User: Which surface of the target does this minibinder cover? The target is trafficking protein particle complex subunit 2-like protein from the Chlorella clade, possibly just one domain of it.

Target: MIVAAAVIAPNNSPLYLSTFGGEDDSARLSTLVHCSLDVVEEKVAAGLRGTAPGDGPDAYLGLLSAEDELKVFGFVTNTRVKLVAVVDDPVVKDDEMRAIFRRMHAAFVDAVSNPFYQQGAPLVSPRFDASIRTIATSLGAS

Starting binder: SREDERETREIAEKLQRLMAKPAPPEELMEELNRLFKEFRQMPRRMIRRGSSYLRNKGVLQLFQRMMNFQMELMRRAQ

A model of the two together, with the target as the first chain:
């Protein structure tokens, strides 16, 4: 089950962060997401040797962190926006997470294609939030 | 551990001074982002010491205070 999902700007400011594990977990999940961003930065730096800055391909980063029965997975867009998902399923596979991030990325692209969206602003969109919540409940339903 | 509490307190003191600083929101946001970077370095040191940052209420409360200030700065920049 996906218990948190985030969209993080290149400067590591959150554009979107939702937790689905109840109020008692919100602080813990938010902290875990934020602390995993150093791993994202390390993986991006390791992968950029053969690509131009800012023009790199979209990349699934895989597992970023595993703490307290939680697994954090990451994806980075070609514009260095970071997608992060926290999962409490011990048997989740990379192919499942790749599919999740494809759907999250598609929802993100749709949300920022709105001509009223200011680039780099928080994603305050009920449609986007509903899409992410649908994606989050879909893990393990197939 | 005592070292975990010391490091958490040091960042909390930096945050408190930043919150009181009479500066434009843009400058404060830059300083806050640097403090977030410092905060993100604690997990490796805590794990090396055998501690869990996710089970440390002081660490979680500190992060929440930093996020609350970030939201306030974004509001003031509008």
């Amino acid at each position: 089950m996906i218990v948190a999902a985030a969209v993080i700007a290149p400067n590591n400011s959150p554009l979107y962060l939702s937790t689905f594990g109840g109020e008692d977990d919100s602080a813990r999940l938010s902290t875990l997401v934020h602390c995993s961003l150093d791993v994202v930065e390390e993986k991006v730096a390791a992968g950029l040797r053969g690509t131009a800055p800012g023009d790199g391909p979209d990349a699934y980063l895989g597992l970023l962190s595993a703490e307290d029965e939680l697994k954090v997975f990451g994806f980075v867009t070609n514009t260095r926006v970071k997608l992060v998902a926290v999962v409490d399923d011990p048997v989740v596979k990379d192919d499942e997470m790749r599919a999740i991030f494809r759907r999250m990325h598609a929802a993100f692209v749709d949300a920022v294609s709105n001509p009223f969206y200011q680039q780099g602003a928080p994603l305050v969109s009920p449609r986007f939030d509903a899409s992410i919540r649908t994606i989050a409940t879909s893990l393990g339903a197939s | 551990s005592r070292e975990d509490e010391r490091e958490t307190r040091e960042i909390a003191e930096k945050l408190q001074r930043l919150m009181a600083k009479p500066a434009p929101p843009e400058e404060l946001m830059e300083e806050l982002n640097r403090l977030f970077k410092e905060f993100r370095q604690m997990p490796r040191r805590m794990i090396r010491r055998g501690s869990s940052y996710l089970r440390n209420k002081g660490v979680l409360q500190l992060f929440q205070r930093m996020m609350n200030f970030q939201m306030e700065l974004m509001r003031r920049a509008q």

Model: It covers a target helix bearing R28, S30, T31, L32, H34, C35, D38 and E42, along with nearby E67, D68 and P122. The binder meets this surface with its second and third helices and the loop between them. Every structure and outcome here is computed, with no laboratory measurement behind it.

User: What happens with R40->N in the binder's second helix?

Model: Predicted binding is greatly reduced. R40 hydrogen-bonds to target H34, rests against C35 and forms a salt bridge with D38. Asparagine still hydrogen-bonds to H34, but loses the C35 contact and the salt bridge, suggesting that arginine's reach and charge matter. The starting binder remains the best design so far.

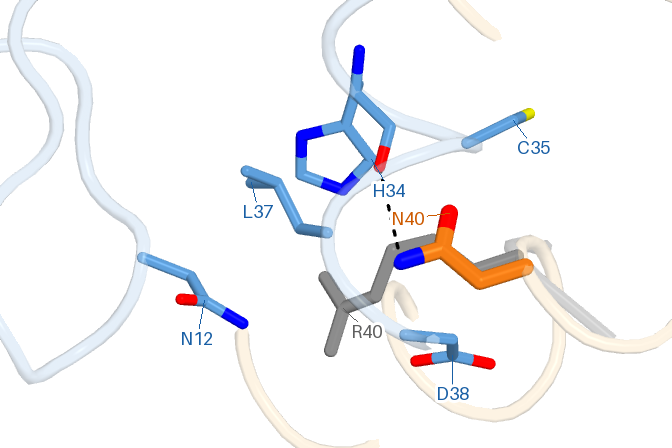
R40->N near target H34, C35 and D38, with the old side chain gray, the new one orange and target residues blue. In every panel, a dashed line is a polar contact in that particular model; the discussion ignores those that don't recur across predictions.

User: And I47->T, further along that helix?

Model: This variant ranks higher and becomes the best design so far. I47 lies against target E67, whereas threonine only grazes it. A smaller, polar side chain may be a better neighbor for that carboxylate. Binder Q64 also gains a hydrogen bond to target S30, so the benefit could be indirect.

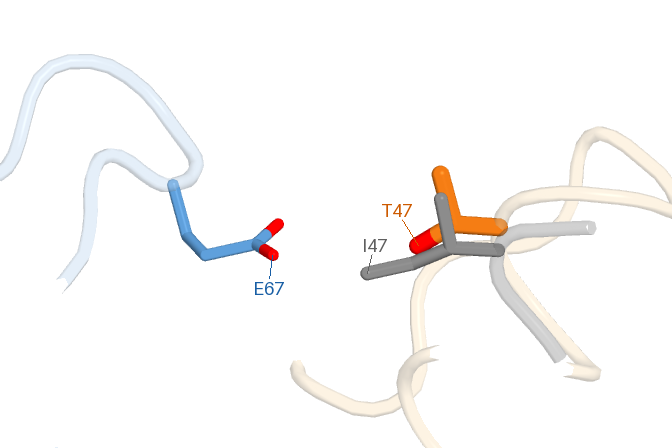
I47->T beside target E67.

User: With T47 in place, what does R40->Q do?

Model: The modelled interaction gets much weaker, so R40 stays. Glutamine touches target H34 and D38 but makes neither the hydrogen bond nor the salt bridge, and Q64 lets go of target S30. Binder R44 picks up a salt bridge to D38, which apparently cannot compensate.

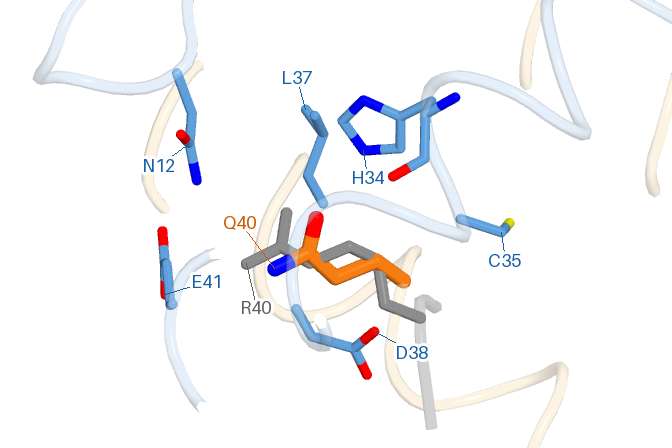
R40->Q with target H34, C35 and D38.

User: How does L60->R fare in the third helix?

Model: It ranks lower and is dropped. L60 sits against target R28 and T31. Arginine keeps only the R28 contact, and the Q64 hydrogen bond disappears. Leucine probably suits the nonpolar parts of these residues better than a positive charge placed beside another arginine.

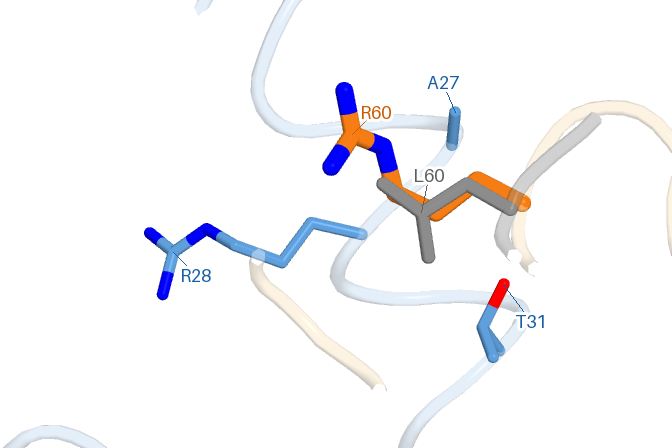
L60->R with target A27, R28 and T31.

User: What about R40->F + Q64->G?

Model: The pair ranks far lower and is not kept. The prediction cannot place this binder reliably, so there are no new contacts to read. Phenylalanine cannot pair with target D38, while glycine removes the side chain that meets target A27 and S30 and may loosen the third helix. Their separate effects are unknown.

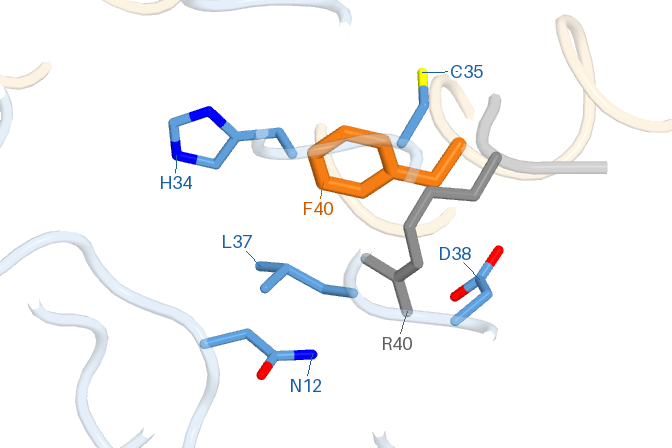
R40->F near target H34, C35 and D38.

User: What comes of F36->I + R55->K?

Model: Predicted binding falls sharply, and both original residues stay. In the second helix, F36 lies against target H34, while isoleucine makes no lasting contact. In the loop, R55 forms a salt bridge with target D68, which lysine merely brushes despite having the same charge. Binder R40 also loses its hold on H34, so the damage may extend beyond the substituted positions.

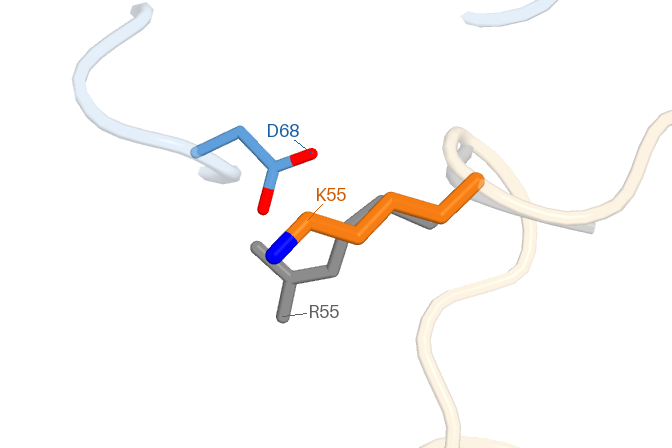
R55->K beside target D68.

User: And F63->L by itself?

Model: The variant ranks much lower and is discarded. In the third helix, F63 spreads across target S30, T31 and H34. With leucine, the binder's placement becomes uncertain. Since both residues are hydrophobic, the size and flat face of the ring are likely what this site needs.

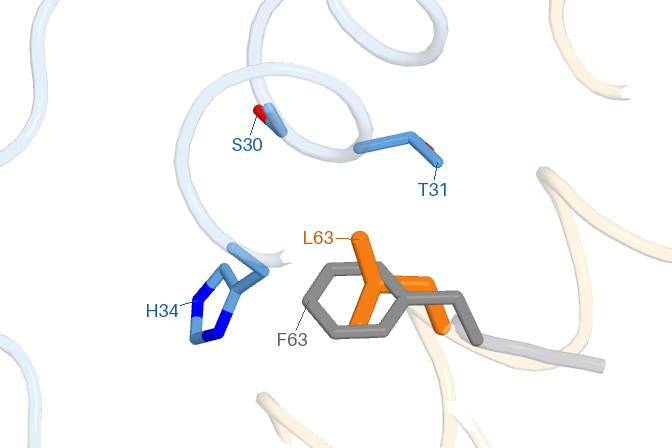
F63->L with target S30, T31 and H34.

User: What is the result of F39->N + F63->Q?

Model: The modelled interaction is far weaker, so neither carries forward. F39, in the second helix, covers target T31 and C35, but asparagine has no consistent contact. Glutamine at 63 still reaches T31 and H34 while losing S30. Trading both rings for amides probably strips nonpolar cover from the target helix, though the cost of F39->N alone is not isolated.

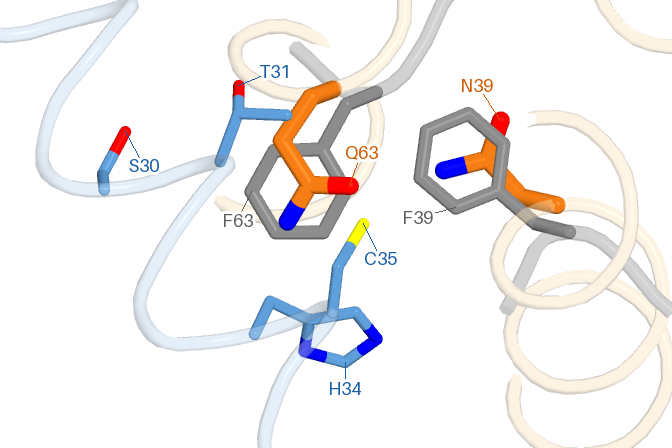
F39->N + F63->Q with target S30, T31, H34 and C35.

User: How about R40->N + L54->A?

Model: This ranks far below the best design so far and is set aside. Loop residue L54 normally nestles against target R28, L32 and E67, and alanine offers much less surface. No dependable arrangement emerges for the variant. R40->N is already costly alone, so this says little about position 54.

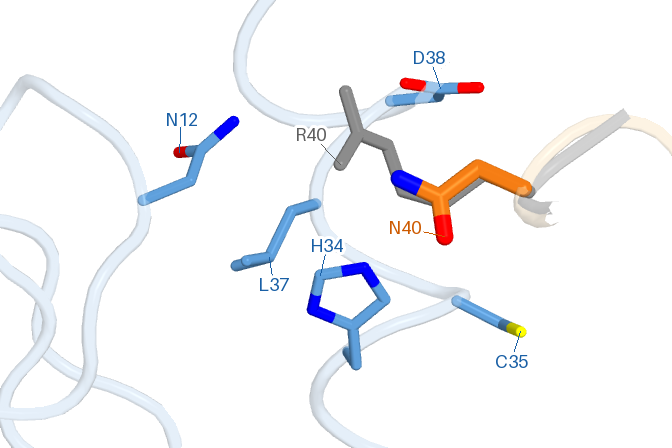
R40->N near target H34, C35 and D38, with the variant laid onto the earlier design's pose.

User: And R40->K + L54->W at those same positions?

Model: Predicted binding is again greatly reduced, and both are dropped. The binder has no trustworthy placement. Lysine keeps the charge but lacks arginine's broad hydrogen-bonding group, and tryptophan may crowd the space by target R28 and L32. Either could be responsible, so lysine is not ruled out on its own.

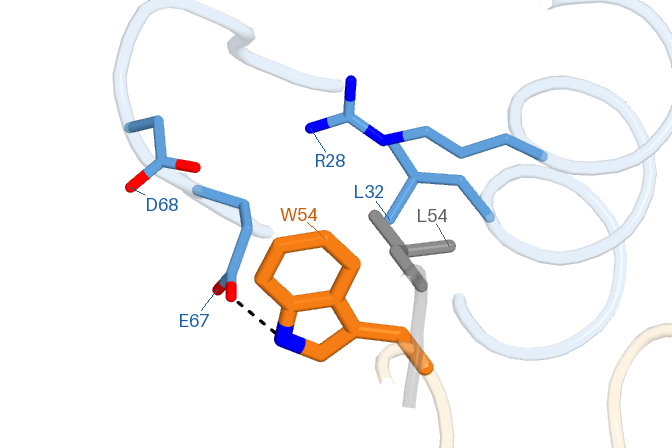
L54->W with target R28, L32, E67 and D68.

User: What does S52->G do in the loop?

Model: Predicted binding is essentially unchanged, and the best design so far keeps its serine. S52 only skims target D68, and glycine makes no persistent contact, so there seems to be little to lose.

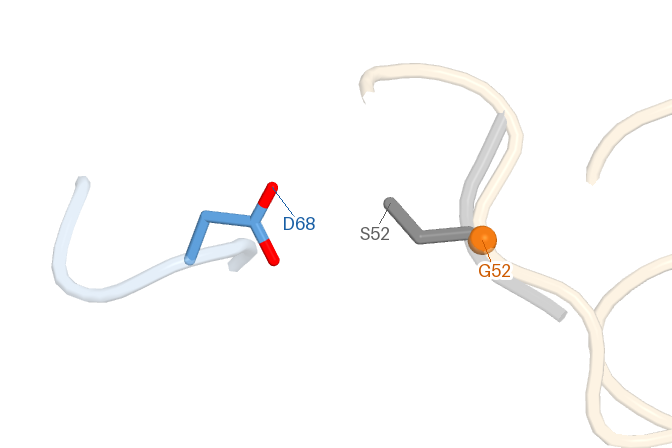
S52->G beside target D68.

User: Where does Y53->I + Q64->R land?

Model: It ranks lower and is not retained. Y53 reaches from the loop across target T31, L32, C35 and E67, whereas isoleucine meets only T31. Arginine at 64 gives up glutamine's contacts with target A27 and S30. Binder S52 gains a hydrogen bond to E67, but that seems too little to offset the combined losses.

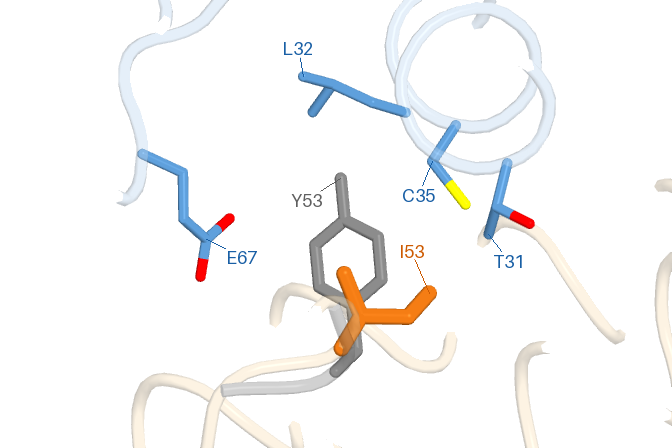
Y53->I with target T31, L32, C35 and E67.

User: What about F36->M + N56->D?

Model: The modelled interaction stays about the same, and the pair is not adopted. Methionine rests against target H34 as phenylalanine does, and loop position 56 has no regular target contact with either residue. In this pairing, a flexible hydrophobic chain appears able to stand in for the ring at 36.

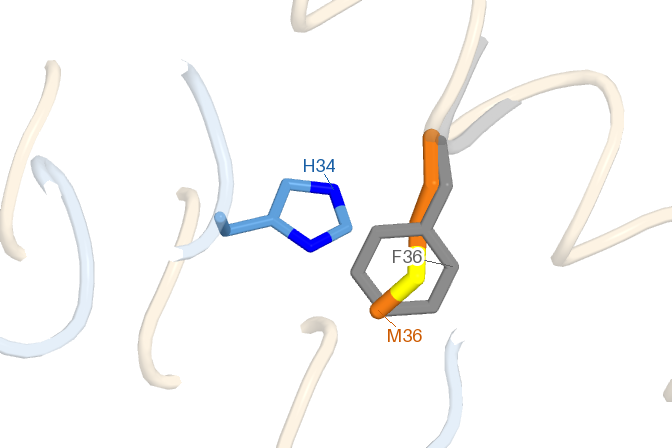
F36->M beside target H34.

User: How does S52->N + M67->F turn out?

Model: Predicted binding is improved, making this the best design so far. Asparagine hydrogen-bonds to target D68, which serine scarcely reaches. In the third helix, F67 takes over methionine's contact with target P14, and aromatic rings often stack well on proline. Binder M74 also gains contacts with target S13 and P122. Either substitution could drive the gain, which comes despite losing the Q64 hydrogen bond to S30.

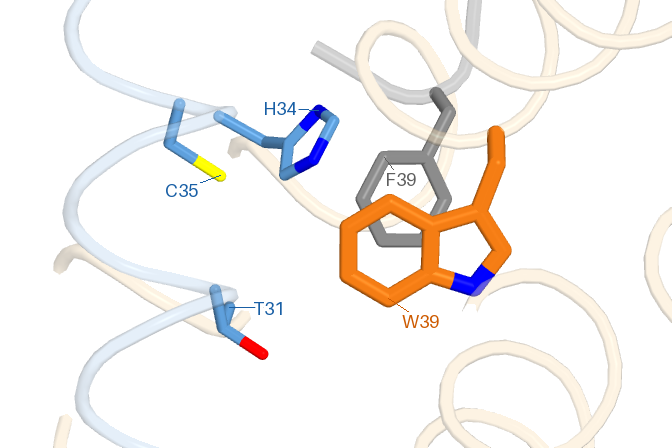

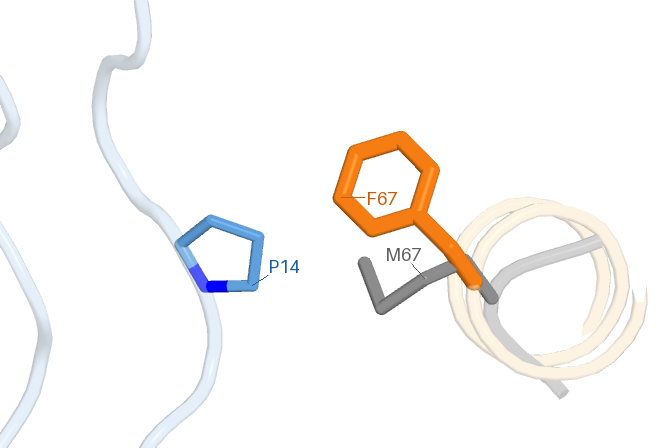

M67->F beside target P14.

User: Building on that, what does P43->A + Q70->I give?

Model: The modelled interaction gets stronger, and both substitutions join the best design so far. Alanine has less contact with target C35 than proline does, but may make the second helix more regular, and neighboring R44 gains a salt bridge to target D38. In the third helix, Q70 only grazes target N12, S13 and P14, whereas isoleucine settles against P14, a plausible nonpolar match. Neither substitution is tested alone.

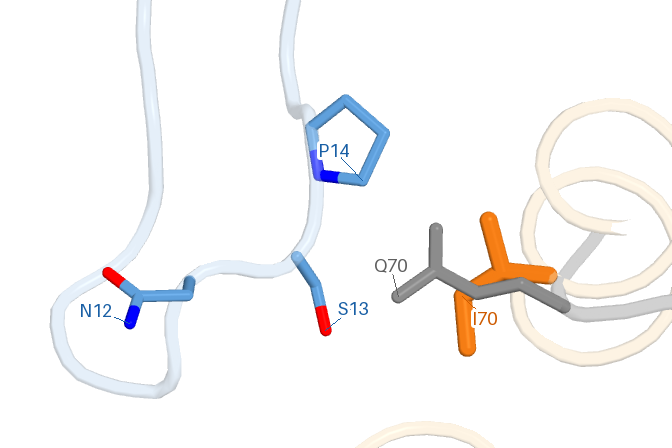
Q70->I with target N12, S13 and P14.

User: And R40->L + N52->Y?

Model: That variant ranks far lower and is rejected. Leucine touches target C35 and D38 but loses the H34 hydrogen bond and the salt bridge. Tyrosine gives up the hydrogen bond to target D68, and binder R44 loses its salt bridge with target E42. The result fits the other substitutions at 40, though position 52 may contribute.

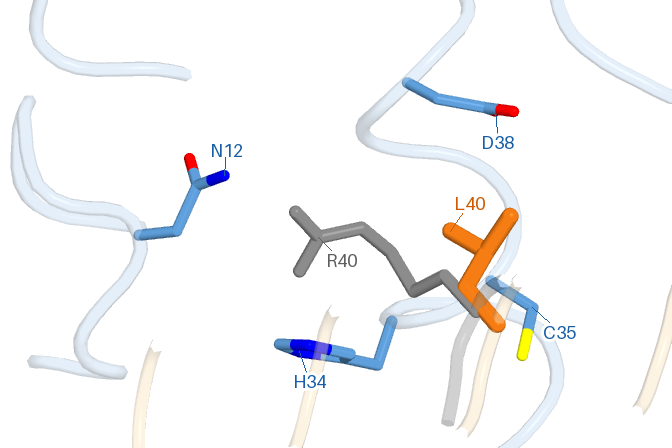
R40->L with target H34, C35 and D38.

User: Which design is best overall?

Model: The one carrying P43->A + I47->T + S52->N + M67->F + Q70->I. It ranks far above the start, and its interface is predicted with confidence.

Final binder: SREDERETREIAEKLQRLMAKPAPPEELMEELNRLFKEFRQMARRMTRRGSNYLRNKGVLQLFQRMFNFIMELMRRAQ

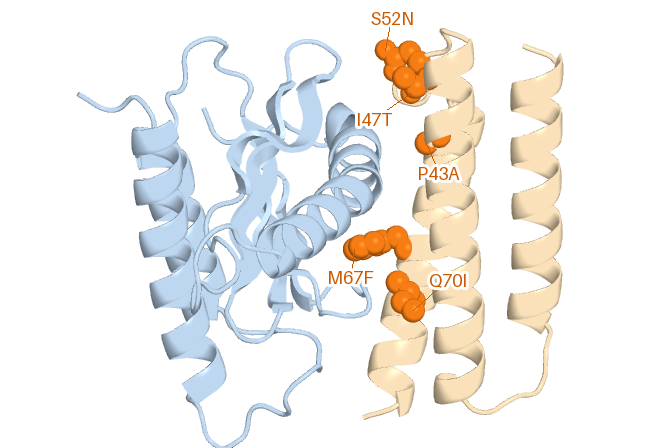
The whole final complex, with the target pale blue, the binder pale orange and side chains that differ from the start as orange spheres.

User: What does this target want from a binder?

Model: The predictions favor nonpolar cover over the target helix, with polar partners for the acidic residues beside it. Binder R40 bridges target H34 and D38, and F63 lays its ring across S30, T31 and H34. Leucine at 60 suits R28 and T31. F39, Y53 and L54 complete that cover, although their substitutions are only seen in pairs, and position 36 appears to accept phenylalanine or methionine.

Around this core, the predictions favor R44 facing target D38 and E42, N52 and R55 facing D68, and hydrophobic F67, I70, M71 and M74 gathered around P14. Small residues at 43 and 47 fit, and the Q64 hydrogen bond seems dispensable. They argue against replacing R40 with a neutral residue, shrinking F63, putting arginine at 60, or trading the central aromatic rings for small polar side chains.